The target was a MarR family transcriptional regulator from Mammaliicoccus.

Target sequence: MENIIHYELLKKDIFNNIFDETQLKRMDILTLYHLAEMNEDEVYVRKLRKLMFDPSSSELTGALKTLENLNYFKKVRDPLDERSVILKNIDYEAINSTLCICKNITVDHLDRFDSDEEKTVL

Starting nanobody, numbered sequentially along the chain: EVQLLESGGGEVQPGGSLRLSCAASGFTIDGSWISWYRQAPGKQREWVSVIVGKRIIRYAESVKGRFTISRDNAKNTLYLQMSSLRAEDTAVYYCVRWEYDSDDDSYDQDAYWGQGTLVTVKP

Computed backbone of the complex, before any changes:
């Protein structure tokens, strides 16, 4: 039980640190991760949702808006089915570079935590 | 009272250089999400470059290698160094601050646009 609570607090602290350094929220990062794993030329949002284990609609919609405004991809409606949203022009080089930055921030944060045994992690 | 004031536009020959500035007030530029956009006559606005947070810098493919985005935190100012300018770069250039709603659970964003500065690359 105590390890689970520690994990939850550490997770929040890690994502807060990433946000302070990059302005990317947890859902933004998860979306980029899953897109990189799919590595497809065009991605239906419904397929992405399933692979992400059906995240909150409002959070995913917001993440897609953020990531489109940062030009990682373009959202378009399927001309044959206007209920369907497709991600096109997906910039996997930029996605992987951003994920690497987030990884390095996380690693640097955890190393500081281990080194600063007397400091409280916030 | 977020304000963005662009300057540094003007006329330049092809292959020339200009540095655009965007003086920011009402917020701290360090760690913010600030972009450059441009709009040529008769065209839609297009994204040029962005700094998001402290570490992420991205460029549109059309300007990679020619434009450099940077900031001076002491002056609270964003810059766009443009070099190897071409006729296609003629546009009004805008700096834009993006900000999330204050609610941490919200992904709604507001955009704050400057008035723009004109760059003209002579034929």

All structures and outcomes here were predicted by computation, and none was measured in the laboratory.

Step 1 made R55N+R58V in the binder's CDR2. R55 had formed a salt bridge with target E21 and rested against I101 and I105. Binder R58 had hydrogen-bonded to the target backbone at L70 and N71, touched Y72 and A94, and paired with D91. The variant came out far behind the start in the prediction. It could not be placed reliably on the target, possibly because two charge pairs were removed at once.

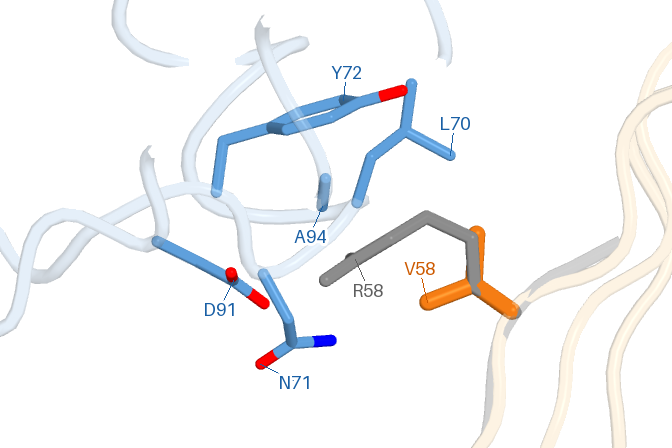
R58V near target L70, N71 and D91, overlaid on the earlier pose, with the old side chain gray, the new one orange and target residues blue. Only one of the repeated predictions is pictured each time, with dashes for its possible hydrogen bonds; the text follows the consensus of the predictions, so the two can differ.

Step 2, R58F+D104Y, replaced the same R58 along with CDR3's D104, which had only grazed target K25. This design was expected to be a much weaker binder than the start, which remained the current lead. No dependable pose emerged. Phenylalanine offers neither the charge nor the hydrogen bond donors of arginine, a likely part of the cost.

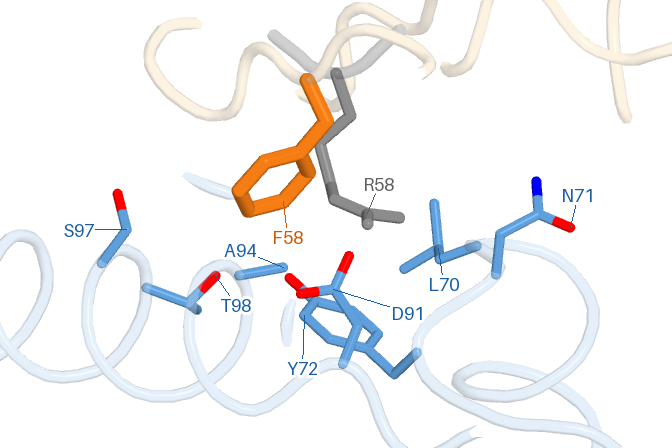
R58F beside target L70, N71, Y72 and D91.

Step 3 introduced K54R+S102R. In CDR2, K54 had lain against target E21 and shared a backbone hydrogen bond with it, while S102 in CDR3 had no lasting contact. The pair came out ahead in the prediction and became the current lead. R54 kept the backbone bond and added a salt bridge to target E21 and a hydrogen bond to the backbone of D20. Binder R102 reached target F19 and paired with D20. Both arginines appeared to suit this acidic patch, though their shares could not be separated.

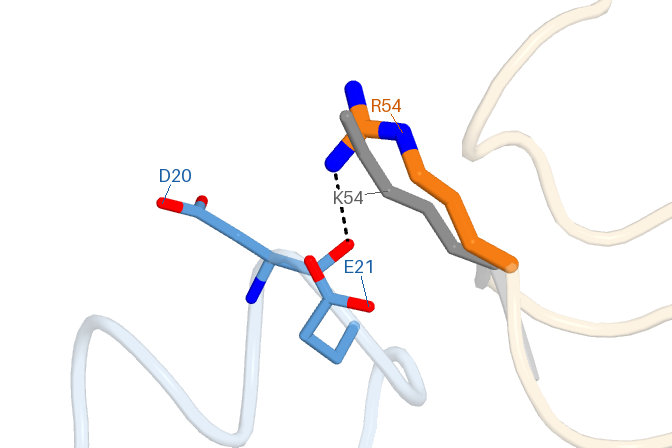
K54R with target D20 and E21.

Step 4 tried W33F+Q109E. W33 in CDR1 had covered target T66, N69 and L70, and Q109 in CDR3 had touched target K65 and T66 and hydrogen-bonded to T66 and N69. The prediction put the variant behind the current lead. F33 reached only target L70, while E109 traded the hydrogen bonds for a salt bridge with target K65. Binder Y100 also lost its packing against target F19 and K25. The new charge pair and a few contacts gained elsewhere apparently did not repay these losses.

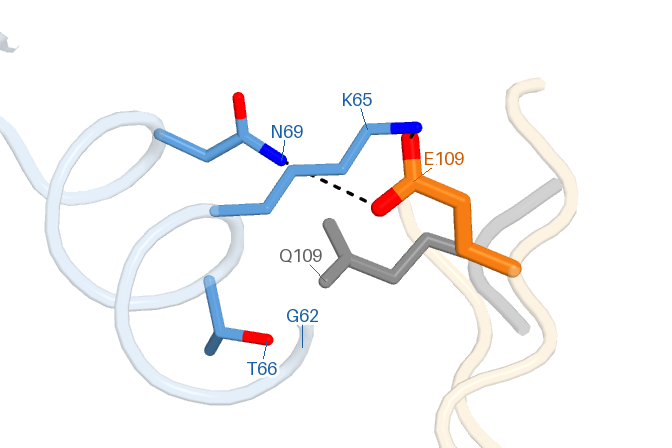
Q109E among target K65, T66 and N69.

Step 5, Y107F+Q109E, repeated the glutamate and removed the hydroxyl from CDR3's Y107, which had sat against target E59 and G62. A much weaker binder than the current lead was expected. Both new residues merely brushed target K65, and the backbones of binder D103 and S106 let go of target K25. This suggested that CDR3 had shifted, despite how little either side chain changed in shape.

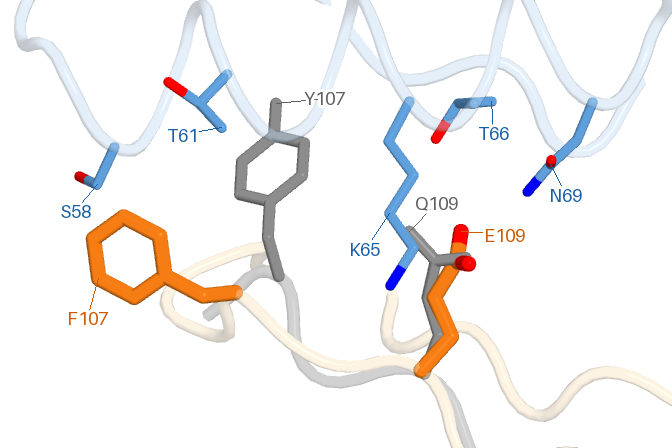
Y107F+Q109E near target K65, T66 and N69, with the old binder overlaid on the new pose.

Step 6 changed all three CDRs with W33Q+R55Y+D101F. W33 had covered target T66, N69 and L70. Binder R55 had touched target E21 and I101 and bonded backbone to backbone with E21, while the backbone of binder D101 had bonded to target K25. The design fell far behind the current lead in the prediction. With no trustworthy pose, contacts could not explain why.

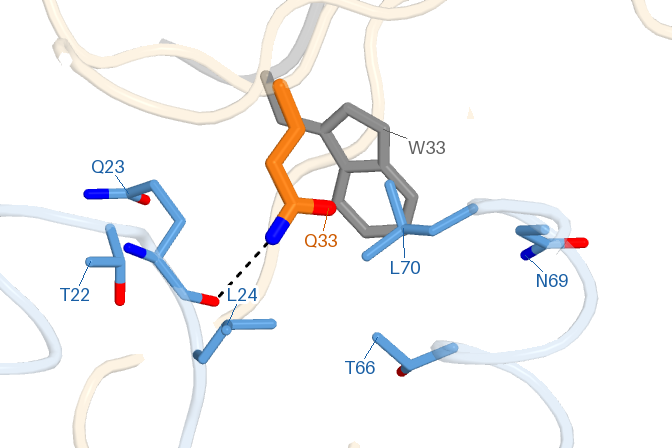
W33Q facing target Q23, T66, N69 and L70.

In step 7, R58Y+Y107R exchanged the arginine that held target L70, N71 and D91 and the tyrosine lying on target E59 and G62. The result was expected to be a far weaker binder than the current lead, and its placement was uncertain. Every replacement of binder R58 so far had ended this way, which pointed to a need for arginine without isolating it.

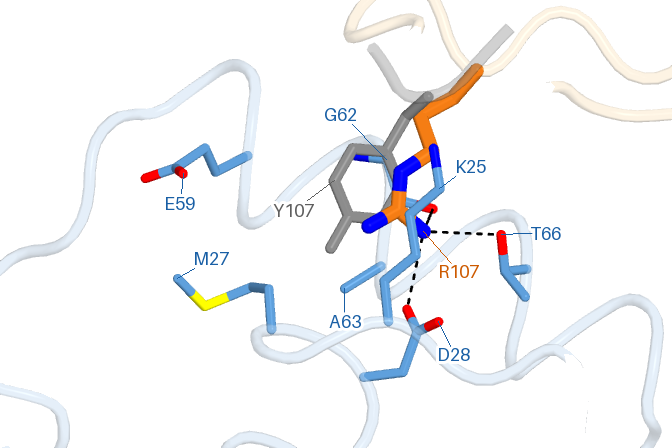
Y107R near target K25, D28, E59 and G62.

Step 8 combined Y100R+Q109E in CDR3. Y100 had contacted target F19, Q23, K25 and T66, with hydrogen bonds to D28 and T66, and binder Q109 had bonded to target T66 and N69. This variant came out ahead in the prediction and took over as the current lead. R100 retained most of that packing and the bond to target T66, formed a salt bridge with D28 and bonded to the backbone of Q23. Binder E109 kept both hydrogen bonds this time, and binder D104 gained a salt bridge with target R26. Arginine probably fitted because its long chain could pack while its tip met an acid, despite the like charge of target K25 nearby. Whether E109 helped was unresolved.

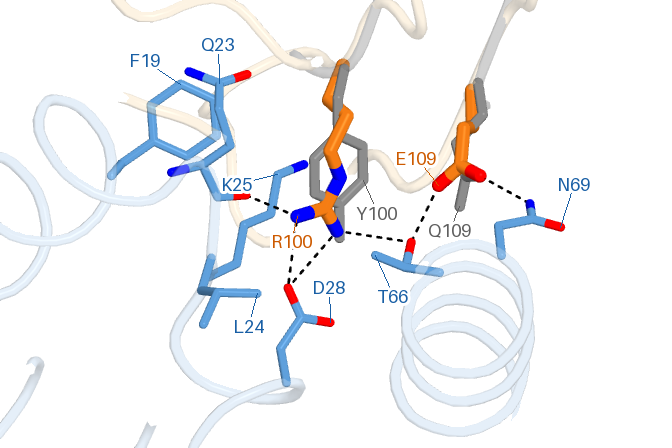
Y100R+Q109E with target F19, Q23, K25, D28, T66 and N69.

Step 9 applied G31S+W33D+Y107W. The backbone of G31 in CDR1 had bonded to target Q23, binder W33 had covered target T66, N69 and L70, and binder Y107 had lain against target K25, E59, G62 and A63. In the prediction it came out far behind the current lead. S31 preserved the backbone bond, but D33 touched only target Q23, and binder W107 moved to target K65 and T66. A short acid was probably a poor substitute for a ring beside a leucine, and the bulkier residue at 107 may have displaced CDR3.

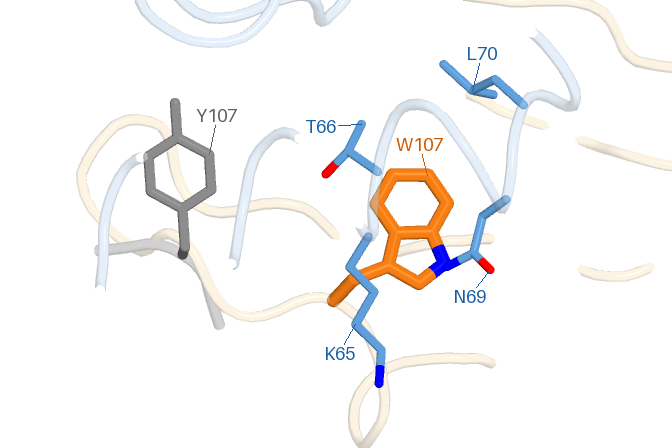
Y107W near target K65 and T66, with the old binder overlaid on the new pose.

Step 10, G31N+W33F+R102P, revisited those CDR1 positions and replaced the arginine that had touched target F19 and paired with D20. It was expected to be a weaker binder than the current lead. N31 kept the backbone bond to target Q23, while binder F33 again reached only target L70. Binder P102 still met target F19 but could not pair with D20. Reduced ring coverage and the missing salt bridge were both plausible causes.

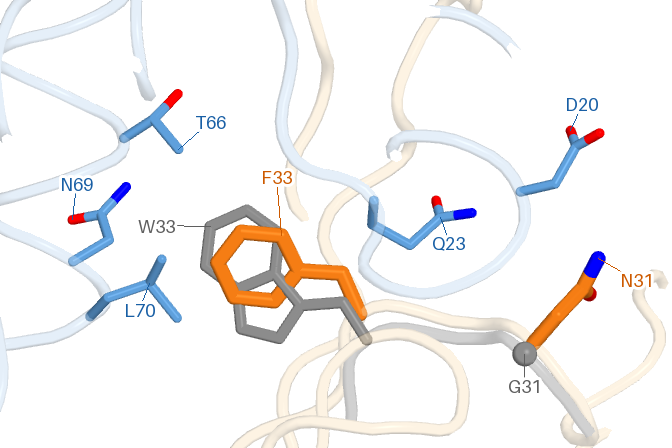
G31N+W33F beside target Q23, T66, N69 and L70.

Step 11 made R58F+Y107N. R58 had held its polar network with target L70, N71 and D91, and binder Y107 had rested on target K25, E59, G62 and A63. The variant landed behind the current lead in the prediction. F58 still lay against target Y72 and A94 but made none of the polar contacts. Binder N107 touched target G62 and hydrogen-bonded to D28. A ring could therefore fit at position 58, but packing alone seemed insufficient, and the smaller residue at 107 may have added to the loss.

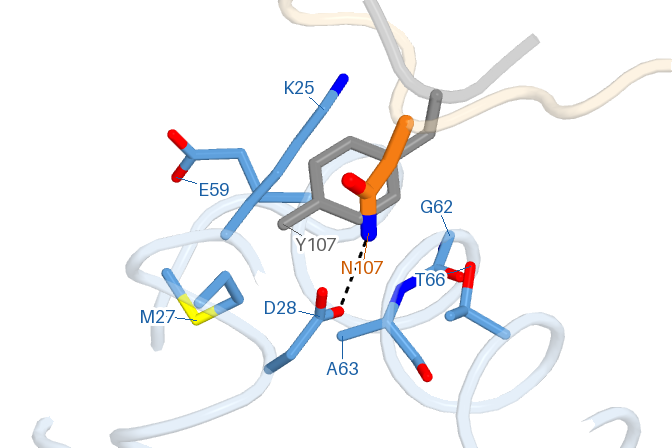
Y107N among target K25, D28, E59 and G62.

Step 12 reduced a side chain in each CDR with W33F+V52A+W98Y. W33 had covered target T66, N69 and L70, binder V52 had touched target Q23 and L70, and binder W98 had leaned on target N69. The design was expected to be a stronger binder and became the current lead. F33 now spanned target Q23, N69 and L70. Binder A52 stayed on target Q23, Y98 stayed on target N69, and V50 gained contact with target L70. Since phenylalanine had missed N69 in steps 4 and 10, smaller neighbors may have let the ring settle differently, although no single mutation could take the credit.

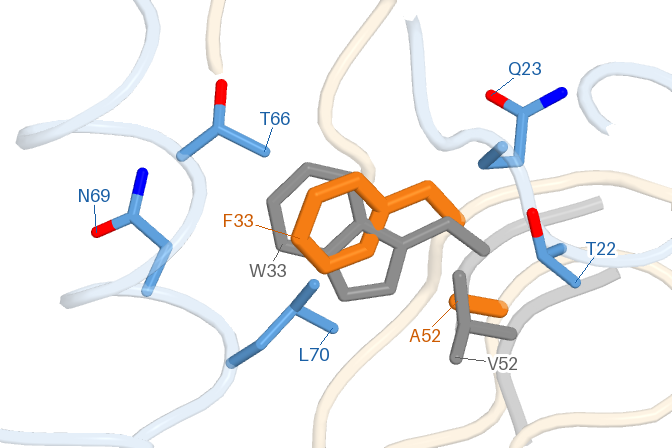
W33F+V52A against target Q23, N69 and L70.

Step 13, F33L+Y98G, replaced two rings that had both touched target N69, with the first also meeting Q23 and L70. The prediction placed it far behind the current lead. L33 kept target Q23 and L70 but lost N69, and binder G98 made no stable contact. Uncovering N69 was a likely cause, and glycine may also have loosened the base of CDR3.

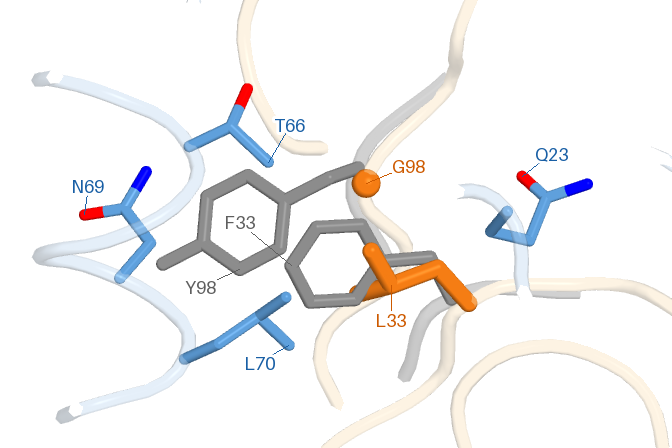
F33L+Y98G near target Q23, N69 and L70.

Step 14 introduced V50F+D101Y. V50 in CDR2 had touched target L70, and binder D101 had bonded through its backbone to target K25. This was expected to be a much weaker binder than the current lead. Both contacts survived, and Y101 added packing against target G62 and K65. However, binder F33 lost target N69, and binder R100 no longer packed against target T66. The added bulk may have disturbed its neighbors, though the contacts only partly explained so large a drop.

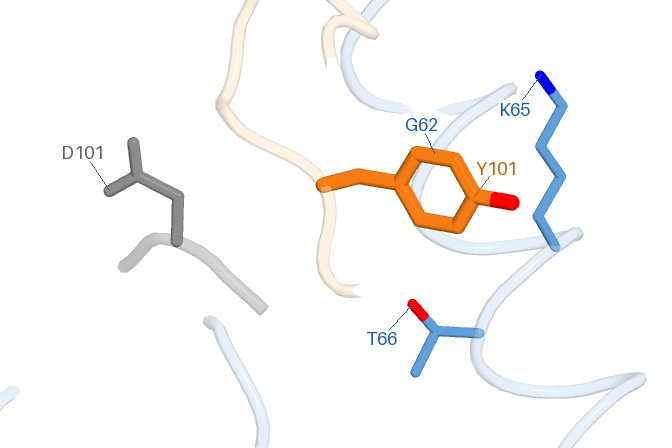
D101Y near target G62, K65 and T66, with the old binder overlaid on the new pose.

Step 15 tried F33T+A52N. F33 had spanned target Q23, N69 and L70, and binder A52 had touched target Q23. The variant came out behind the current lead in the prediction. N52 bonded to the backbone of target T22 and reached L70, but binder T33 only skimmed target Q23 and L70. The new hydrogen bond apparently did not make up for the missing ring.

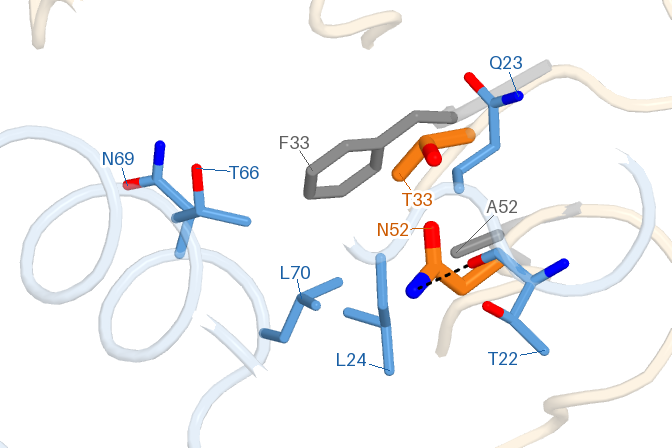
F33T+A52N with target T22, Q23, N69 and L70.

The best design was the one from step 12, carrying W33F+V52A+K54R+W98Y+Y100R+S102R+Q109E. It came out far ahead of the start in the prediction, with a confidently modelled interface.

Final sequence: EVQLLESGGGEVQPGGSLRLSCAASGFTIDGSFISWYRQAPGKQREWVSVIAGRRIIRYAESVKGRFTISRDNAKNTLYLQMSSLRAEDTAVYYCVRYERDRDDDSYDEDAYWGQGTLVTVKP

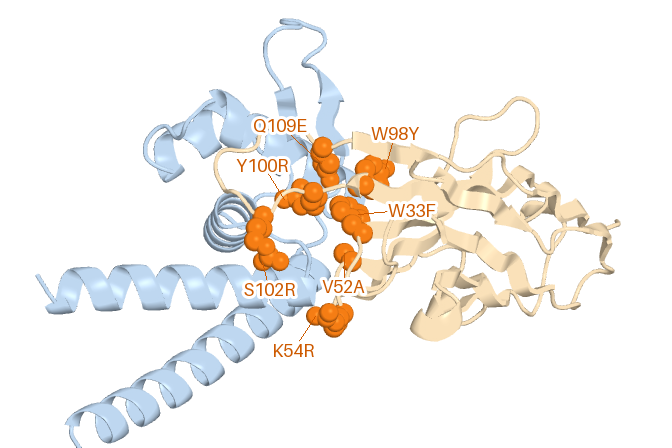
The whole final complex, with the target pale blue, the binder pale orange and side chains that differ from the start as orange spheres.

Overall, the predictions favored binder arginines facing the target's acids: R54 and R55 at E21, R102 at D20, R100 at D28 and R58 at D91. Binder R58 also bonded to the target backbone, and every variant lacking it fell behind, though each carried another mutation. Around target Q23, N69 and L70, the favored arrangement was aromatic rings at binder positions 33 and 98 beside small nonpolar residues at 50 and 52. F33 came out ahead only together with A52 and Y98. The favored CDR3 held target K25 through the backbones of binder D101, D103 and S106, paired D104 with target R26, kept tyrosine at 107 and offered target T66 a hydrogen-bonding partner at 109. The predictions disfavored combinations that removed R58, put a nonaromatic residue at 33, stripped the ring from 98, added bulk at 50 and 101, or replaced Y107.